Recognition of a loop-rich site on a CAP domain by a nanobody

A surface built largely from loops and small or polar residues offers a binder little hydrophobic area to bury, and any polar group that is covered needs a partner to replace the water it loses. The site on a CAP domain-containing protein from Streptomyces posed this problem for a nanobody. No binding was measured here, and all structures and outcomes were computed predictions.

Target sequence: MQQSSPDEILALINAEREKAGCEPLTVDPRLAAAAQAHADDMAANGLTAHTGSDGSSDLARMEKAGYSPAGPSSENVSGPGHQSSKSHVDGWMASTRGHRAAILNCTYKQTGIGTNGEYAVELFAVQSR

Starting nanobody sequence: QVQLVESGGGSVQAGGSLRLSCAASGRTASKYMMAWFRQAPGKERENVAVIAAKGRITYYAESVKGRFTISRDNAKNTVYLQMNSLKPEDTAVYYCAAIVGPFDPDSNFVDDLYWGQGTQVTVSS

Residues are numbered sequentially along each chain rather than by an antibody scheme, and belong to the nanobody unless assigned to the target. Each design was made from, and compared with, the best found up to that point, called the working design.

The first design combined Y59F in CDR2 with P102E and F103W in CDR3. Y59 had rested on target L47, P102 had touched target V77 and H99, and F103 had paired its backbone with target T48. In the predictions, the variant seemed to bind more strongly than the starting nanobody, and it became the working design. E102 lay against target T48 and V77 and hydrogen-bonded to target H99, while W103 kept the backbone pairing and F59 only grazed target L47. A carboxylate suits a histidine neighbour, which may have contributed, although no substitution was tested alone.

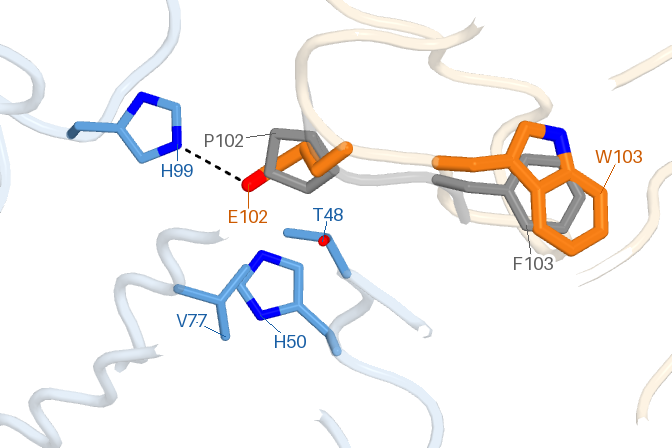
P102E and F103W beside target T48, H50, V77 and H99, with old side chains gray, new ones orange and target residues blue. Here and below, any dashes link polar atoms that lie close in one sampled model; a bond that most other predictions lack is treated as absent in the text.

Y32R in CDR1 was then joined by V100M and L113S in CDR3. Y32 had leaned on target P80, V100 had brushed it, and L113 had no stable contact. Evaluated together, the substitutions helped predicted binding and were carried forward. R32 hydrogen-bonded to the backbone of target P80, and D104 gained contacts with target A49 and H50, while M100 and S113 made no lasting contact. Arginine is a good donor to a carbonyl, a plausible part of the gain.

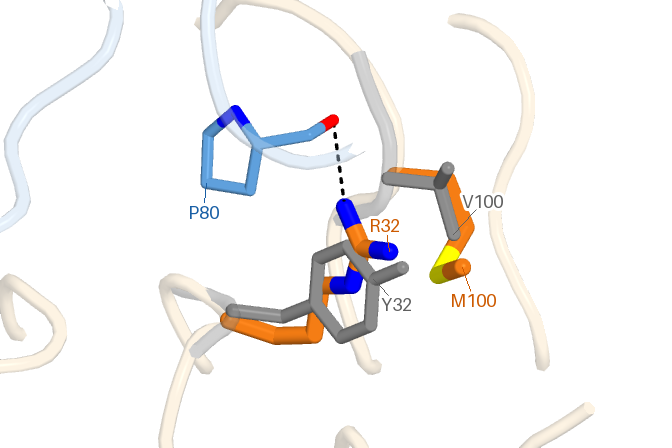
Y32R and V100M near target P80.

Another design carried K31F, G101S and D104K. K31 in CDR1 had touched target P80 and formed a salt bridge with target E118, G101 had skimmed target T48, and D104 had touched target A49 and hydrogen-bonded to target H50 and T51. The variant was predicted to lose much affinity and was discarded. It could not be placed reliably on the target. Removing a salt bridge while reversing the charge of a hydrogen-bond acceptor probably disturbed two polar attachments at once.

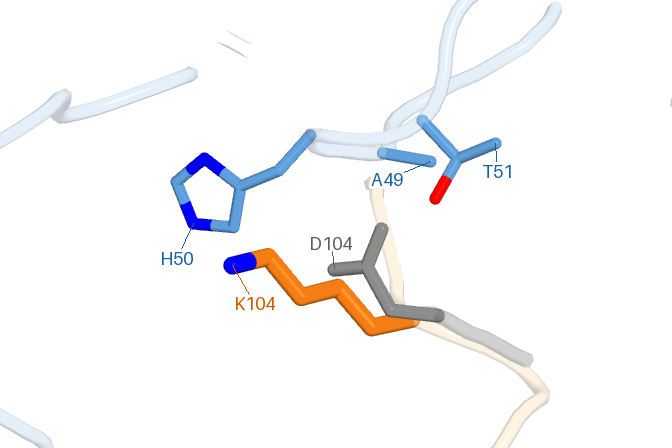
D104K laid onto the earlier design's pose, with target A49, H50 and T51.

A52R in CDR2 and F109L in CDR3 replaced residues lying against target L47 and R97, respectively. Modelled with the target, this variant appeared a far weaker binder and was set aside. No dependable binding mode emerged, so contacts could not explain the loss, though arginine may have been too large for the space alanine occupied.

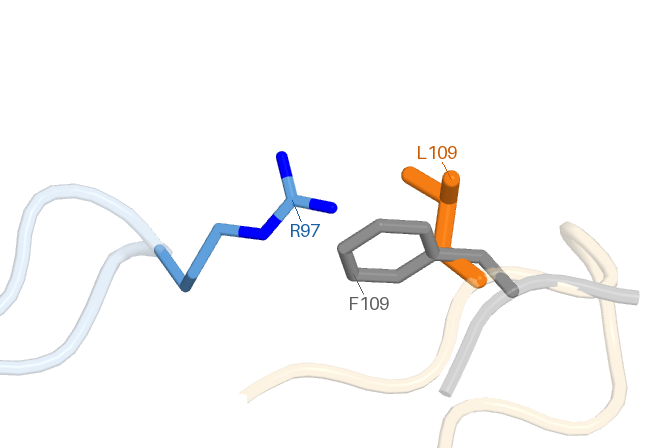
F109L laid onto the earlier design's pose, with target R97.

K31Y, R32V and P105S changed the lysine paired with target E118, the arginine bonded to target P80, and a CDR3 proline resting on target T51. The modelled variant seemed to bind less strongly than the working design and was not kept. S105 hydrogen-bonded to target T51, but Y31 scarcely reached target P80 and V32 had no stable partner. The loss of both polar links from CDR1 was a likely cause.

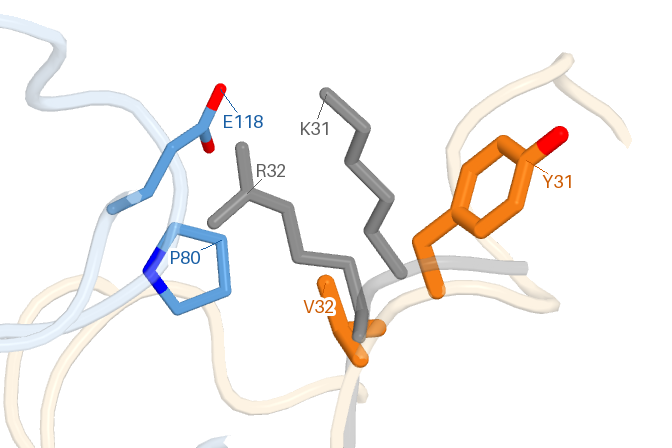
K31Y and R32V near target P80 and E118.

M33E in CDR1 was combined with R56H and I57L in CDR2. M33 had covered target L47 and T48, R56 had grazed target A44 and N45, and I57 had touched target N45 and S53. These substitutions greatly hurt computed binding and were dropped. E33 bonded to the backbone of target T48 and H56 to target N45, and L57 kept the old contacts, but K54 and W103 lost their backbone pairings with target N45 and T48. A charge beside the target's leucine may have unsettled that alignment.

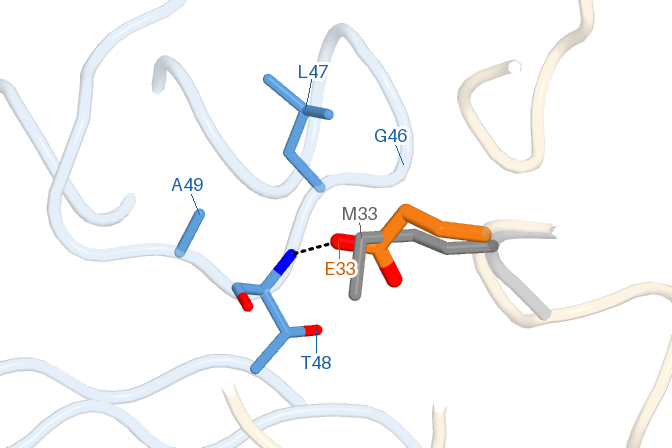
M33E beside target G46, L47, T48 and A49.

E102Y, D104Y and P105T all fell in CDR3. E102 had hydrogen-bonded to target H50 and H99, D104 had bonded to target H50 and T51, and P105 had touched target T51. The variant lost a great deal of predicted affinity and was rejected. T105 gained a hydrogen bond to target T51, but the tyrosines, though still touching the histidines, made none of the former bonds. Aromatic bulk apparently could not stand in for the two carboxylates.

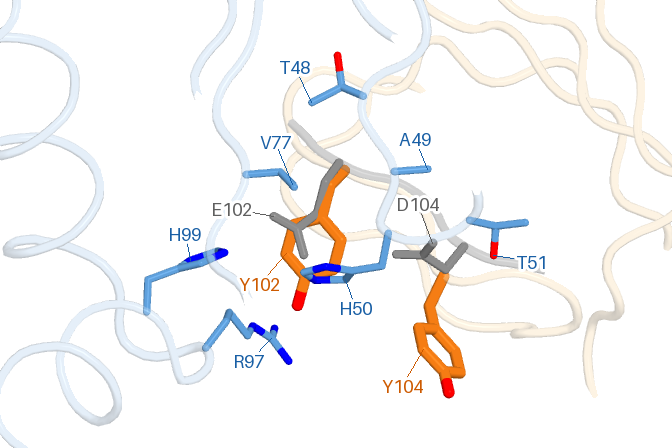
E102Y and D104Y among target residues including T48, H50, T51 and H99.

R32Y, F59Y and E102P restored three starting residues. R32 had bonded to target P80, F59 had rested on target L47, and E102 had bonded to both target histidines. In the modelled complex the variant was seemingly a weaker binder, so the working design stood. All three restored residues touched the target, but without hydrogen bonds, suggesting that polar pairing at position 32, position 102 or both was worth more than simple contact.

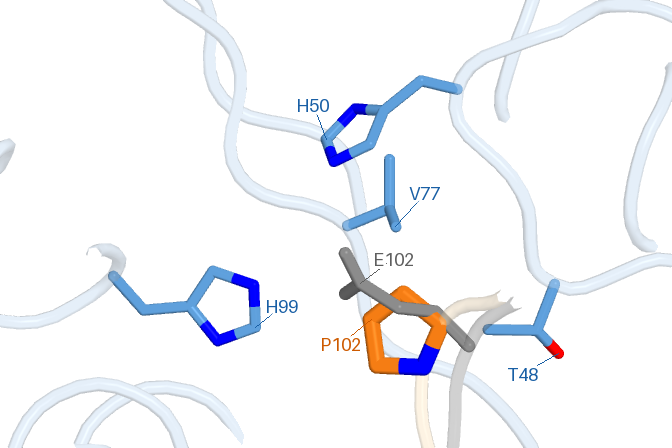
E102P beside target T48, H50, V77 and H99.

A53S, F59L and F109D altered an alanine whose backbone paired with target G46 and two phenylalanines lying on target L47 and R97. This variant seemed, by prediction, to bind less strongly and was left behind. S53 added a hydrogen bond to target G46 and D109 formed a salt bridge with target R97, but L59 had no steady contact. The new polar pairs may not have repaid their desolvation and the lost aromatic packing.

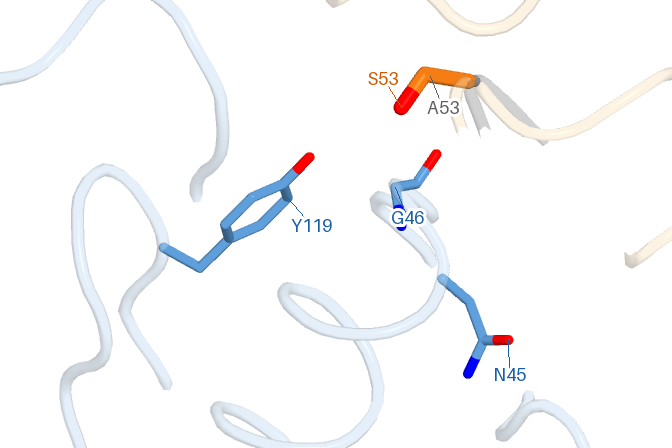
A53S near target N45, G46 and Y119.

P105F and D111Y replaced the proline on target T51 and a CDR3 aspartate that just reached target R97. Evaluated as a pair, they hurt predicted binding and were not retained. Y111 settled against target R97, but F105 found no stable contact and R32 lost its bond to target P80. A rigid ring at position 105 may have fitted poorly and shifted the nanobody.

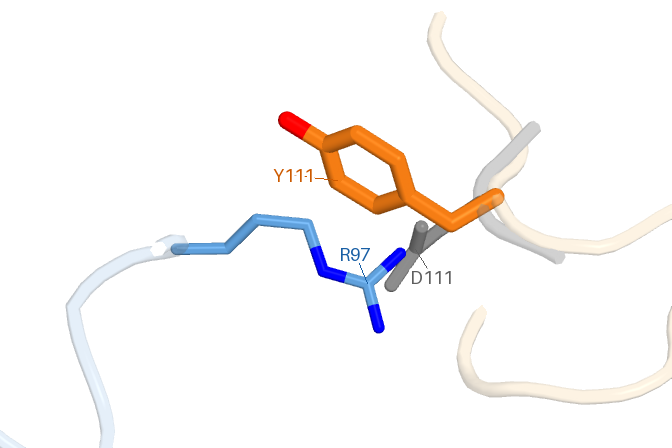
D111Y beside target R97.

A52S, K54T and F59I all lay in CDR2, where A52 and F59 had touched target L47 and K54 had paired its backbone with target N45. The variant was expected to lose affinity and was abandoned. S52 and T54 each hydrogen-bonded to the backbone of target N45, but the pairing between backbones was gone and I59 made no lasting contact. As with leucine, an aliphatic residue at position 59 seemed unable to replace the ring.

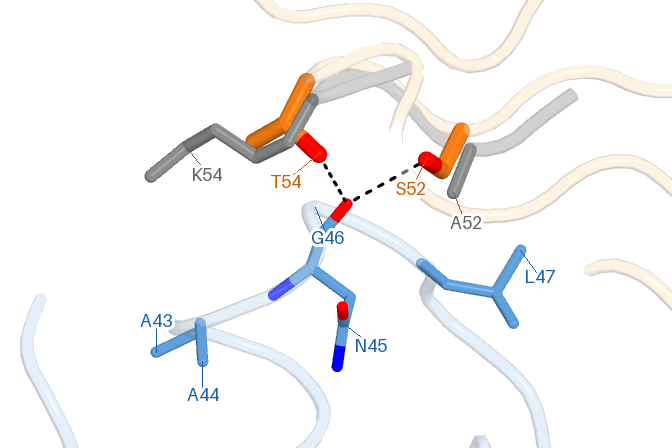
K54T and A52S along target A43 to L47.

A29V in CDR1 was paired with P105L. A29 had made no stable contact, and P105 had rested on target T51. Modelled in complex, the variant was seemingly a stronger binder, and it became the working design. V29 had no steady contact either, whereas L105 both touched target T51 and bonded to it through its backbone. K54 gained bonds to the backbone of target A43 and A44, although D104 lost several contacts. Replacing proline frees a backbone NH, which may have helped, but an indirect effect of V29 could not be excluded.

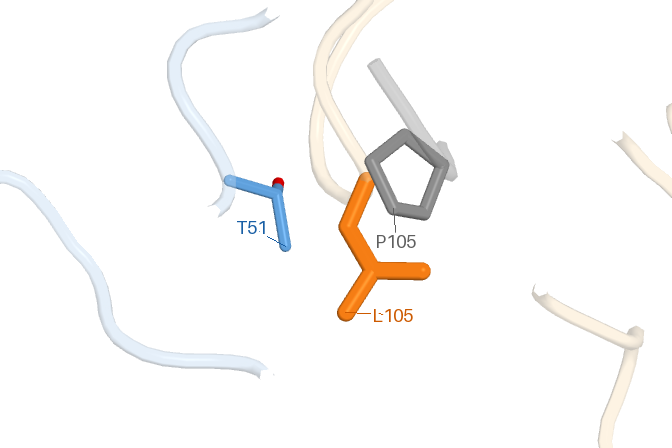
P105L beside target T51.

K54E and I57L followed. K54 had bonded to the backbone of target A43, A44 and N45 at the end of a helix, and I57 had touched target N45 and S53. The computed variant seemed to bind far less strongly and was discarded. E54 kept the pairing with target N45 but lost the other two bonds, while L57 added contact with target L47. Carbonyls at a helix's C-terminal end favour a positive donor, so the charge reversal was the likelier cause, though I57L was never tested alone.

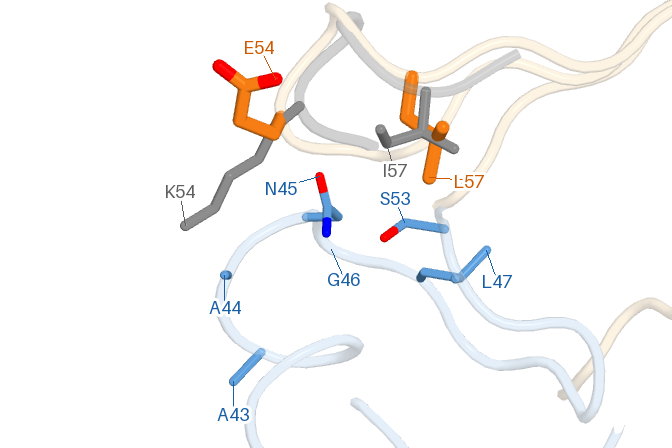
K54E and I57L with target A43 to L47 and S53.

K31I, D104Y and D111G removed three charges. K31 and D111 had formed salt bridges with target E118 and R97, and D104 had touched target H50 and bonded to target T51. The substitutions severely hurt predicted binding and were rejected. No trustworthy complex was obtained, perhaps because polar links in separate parts of the interface were removed together.

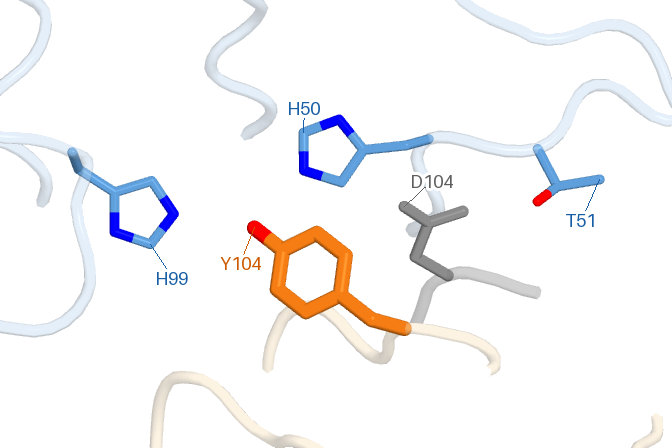
D104Y laid onto the earlier design's pose, with target H50, T51 and H99.

M33P, F59Y and L105P changed residues along one target loop. M33 had covered target L47 and T48, F59 had touched target L47 and T51, and L105 had bonded to target T51. The variant was computed to lose much affinity and was not adopted. P33 and Y59 touched only target L47, and P105 kept its contact without the hydrogen bond. Thinner packing and the missing backbone donor probably both counted.

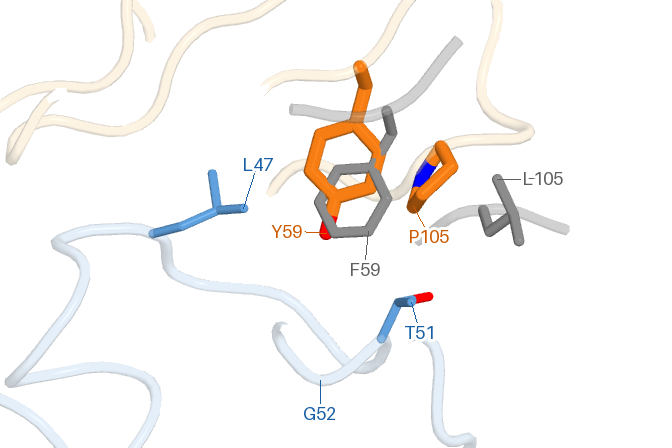
F59Y and L105P near target L47, T51 and G52.

A52N was combined with W103R. A52 had touched target L47, while W103 had paired its backbone with target T48 and H50 and lain against target A49 and T51. When modelled, the variant appeared a much weaker binder and was dropped. Its position on the target remained uncertain, leaving crowding at position 52 and loss of the indole as possible reasons.

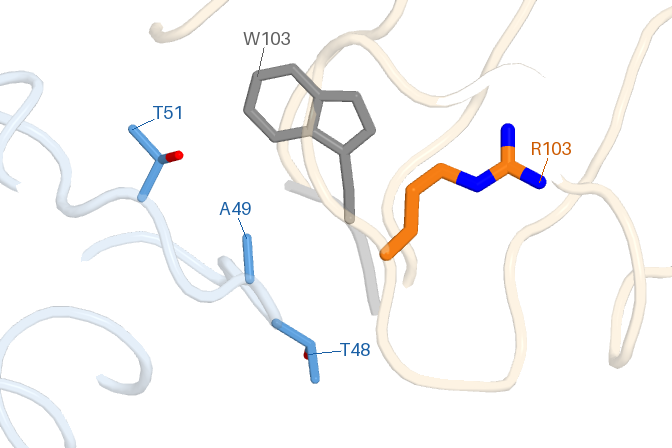
W103R laid onto the earlier design's pose, with target T48, A49 and T51.

The best design overall carried A29V, Y32R, Y59F, V100M, P102E, F103W, P105L and L113S. It was predicted to bind far better than the starting nanobody, through a confidently modelled interface.

Final nanobody sequence: QVQLVESGGGSVQAGGSLRLSCAASGRTVSKRMMAWFRQAPGKERENVAVIAAKGRITFYAESVKGRFTISRDNAKNTVYLQMNSLKPEDTAVYYCAAIMGEWDLDSNFVDDSYWGQGTQVTVSS

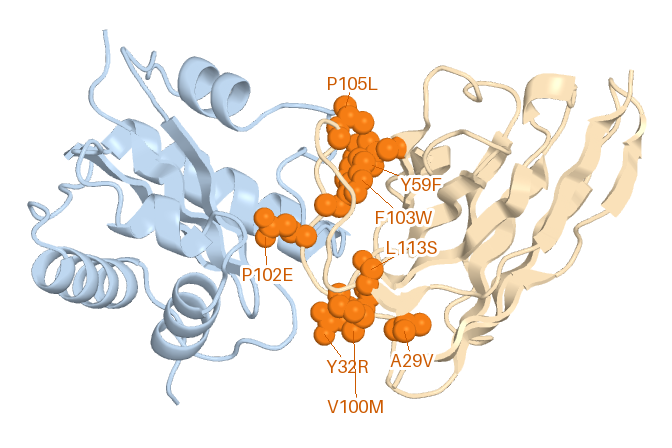
The final complex, with the target pale blue, the nanobody pale orange and side chains that differ from the start as orange spheres.

The predictions favoured a binder that followed the target from A43 to T51, with backbone hydrogen bonds from A53, K54, W103 and a non-proline residue at position 105, where the design with leucine fared best. Around target L47 they preferred methionine at 33, a small alanine at 52 and an aromatic ring at 59. They also favoured well-placed charges: E102 between target H50 and H99, D104 by target T51, K54 at the helix end, and K31 and D111 opposite target E118 and R97. Since substitutions always came in groups, these preferences remained inferences. Designs that reversed those charges, traded them for aromatic bulk, enlarged position 52 or put a charge or proline at 33 were all predicted to bind less well, even when they gained hydrogen bonds elsewhere.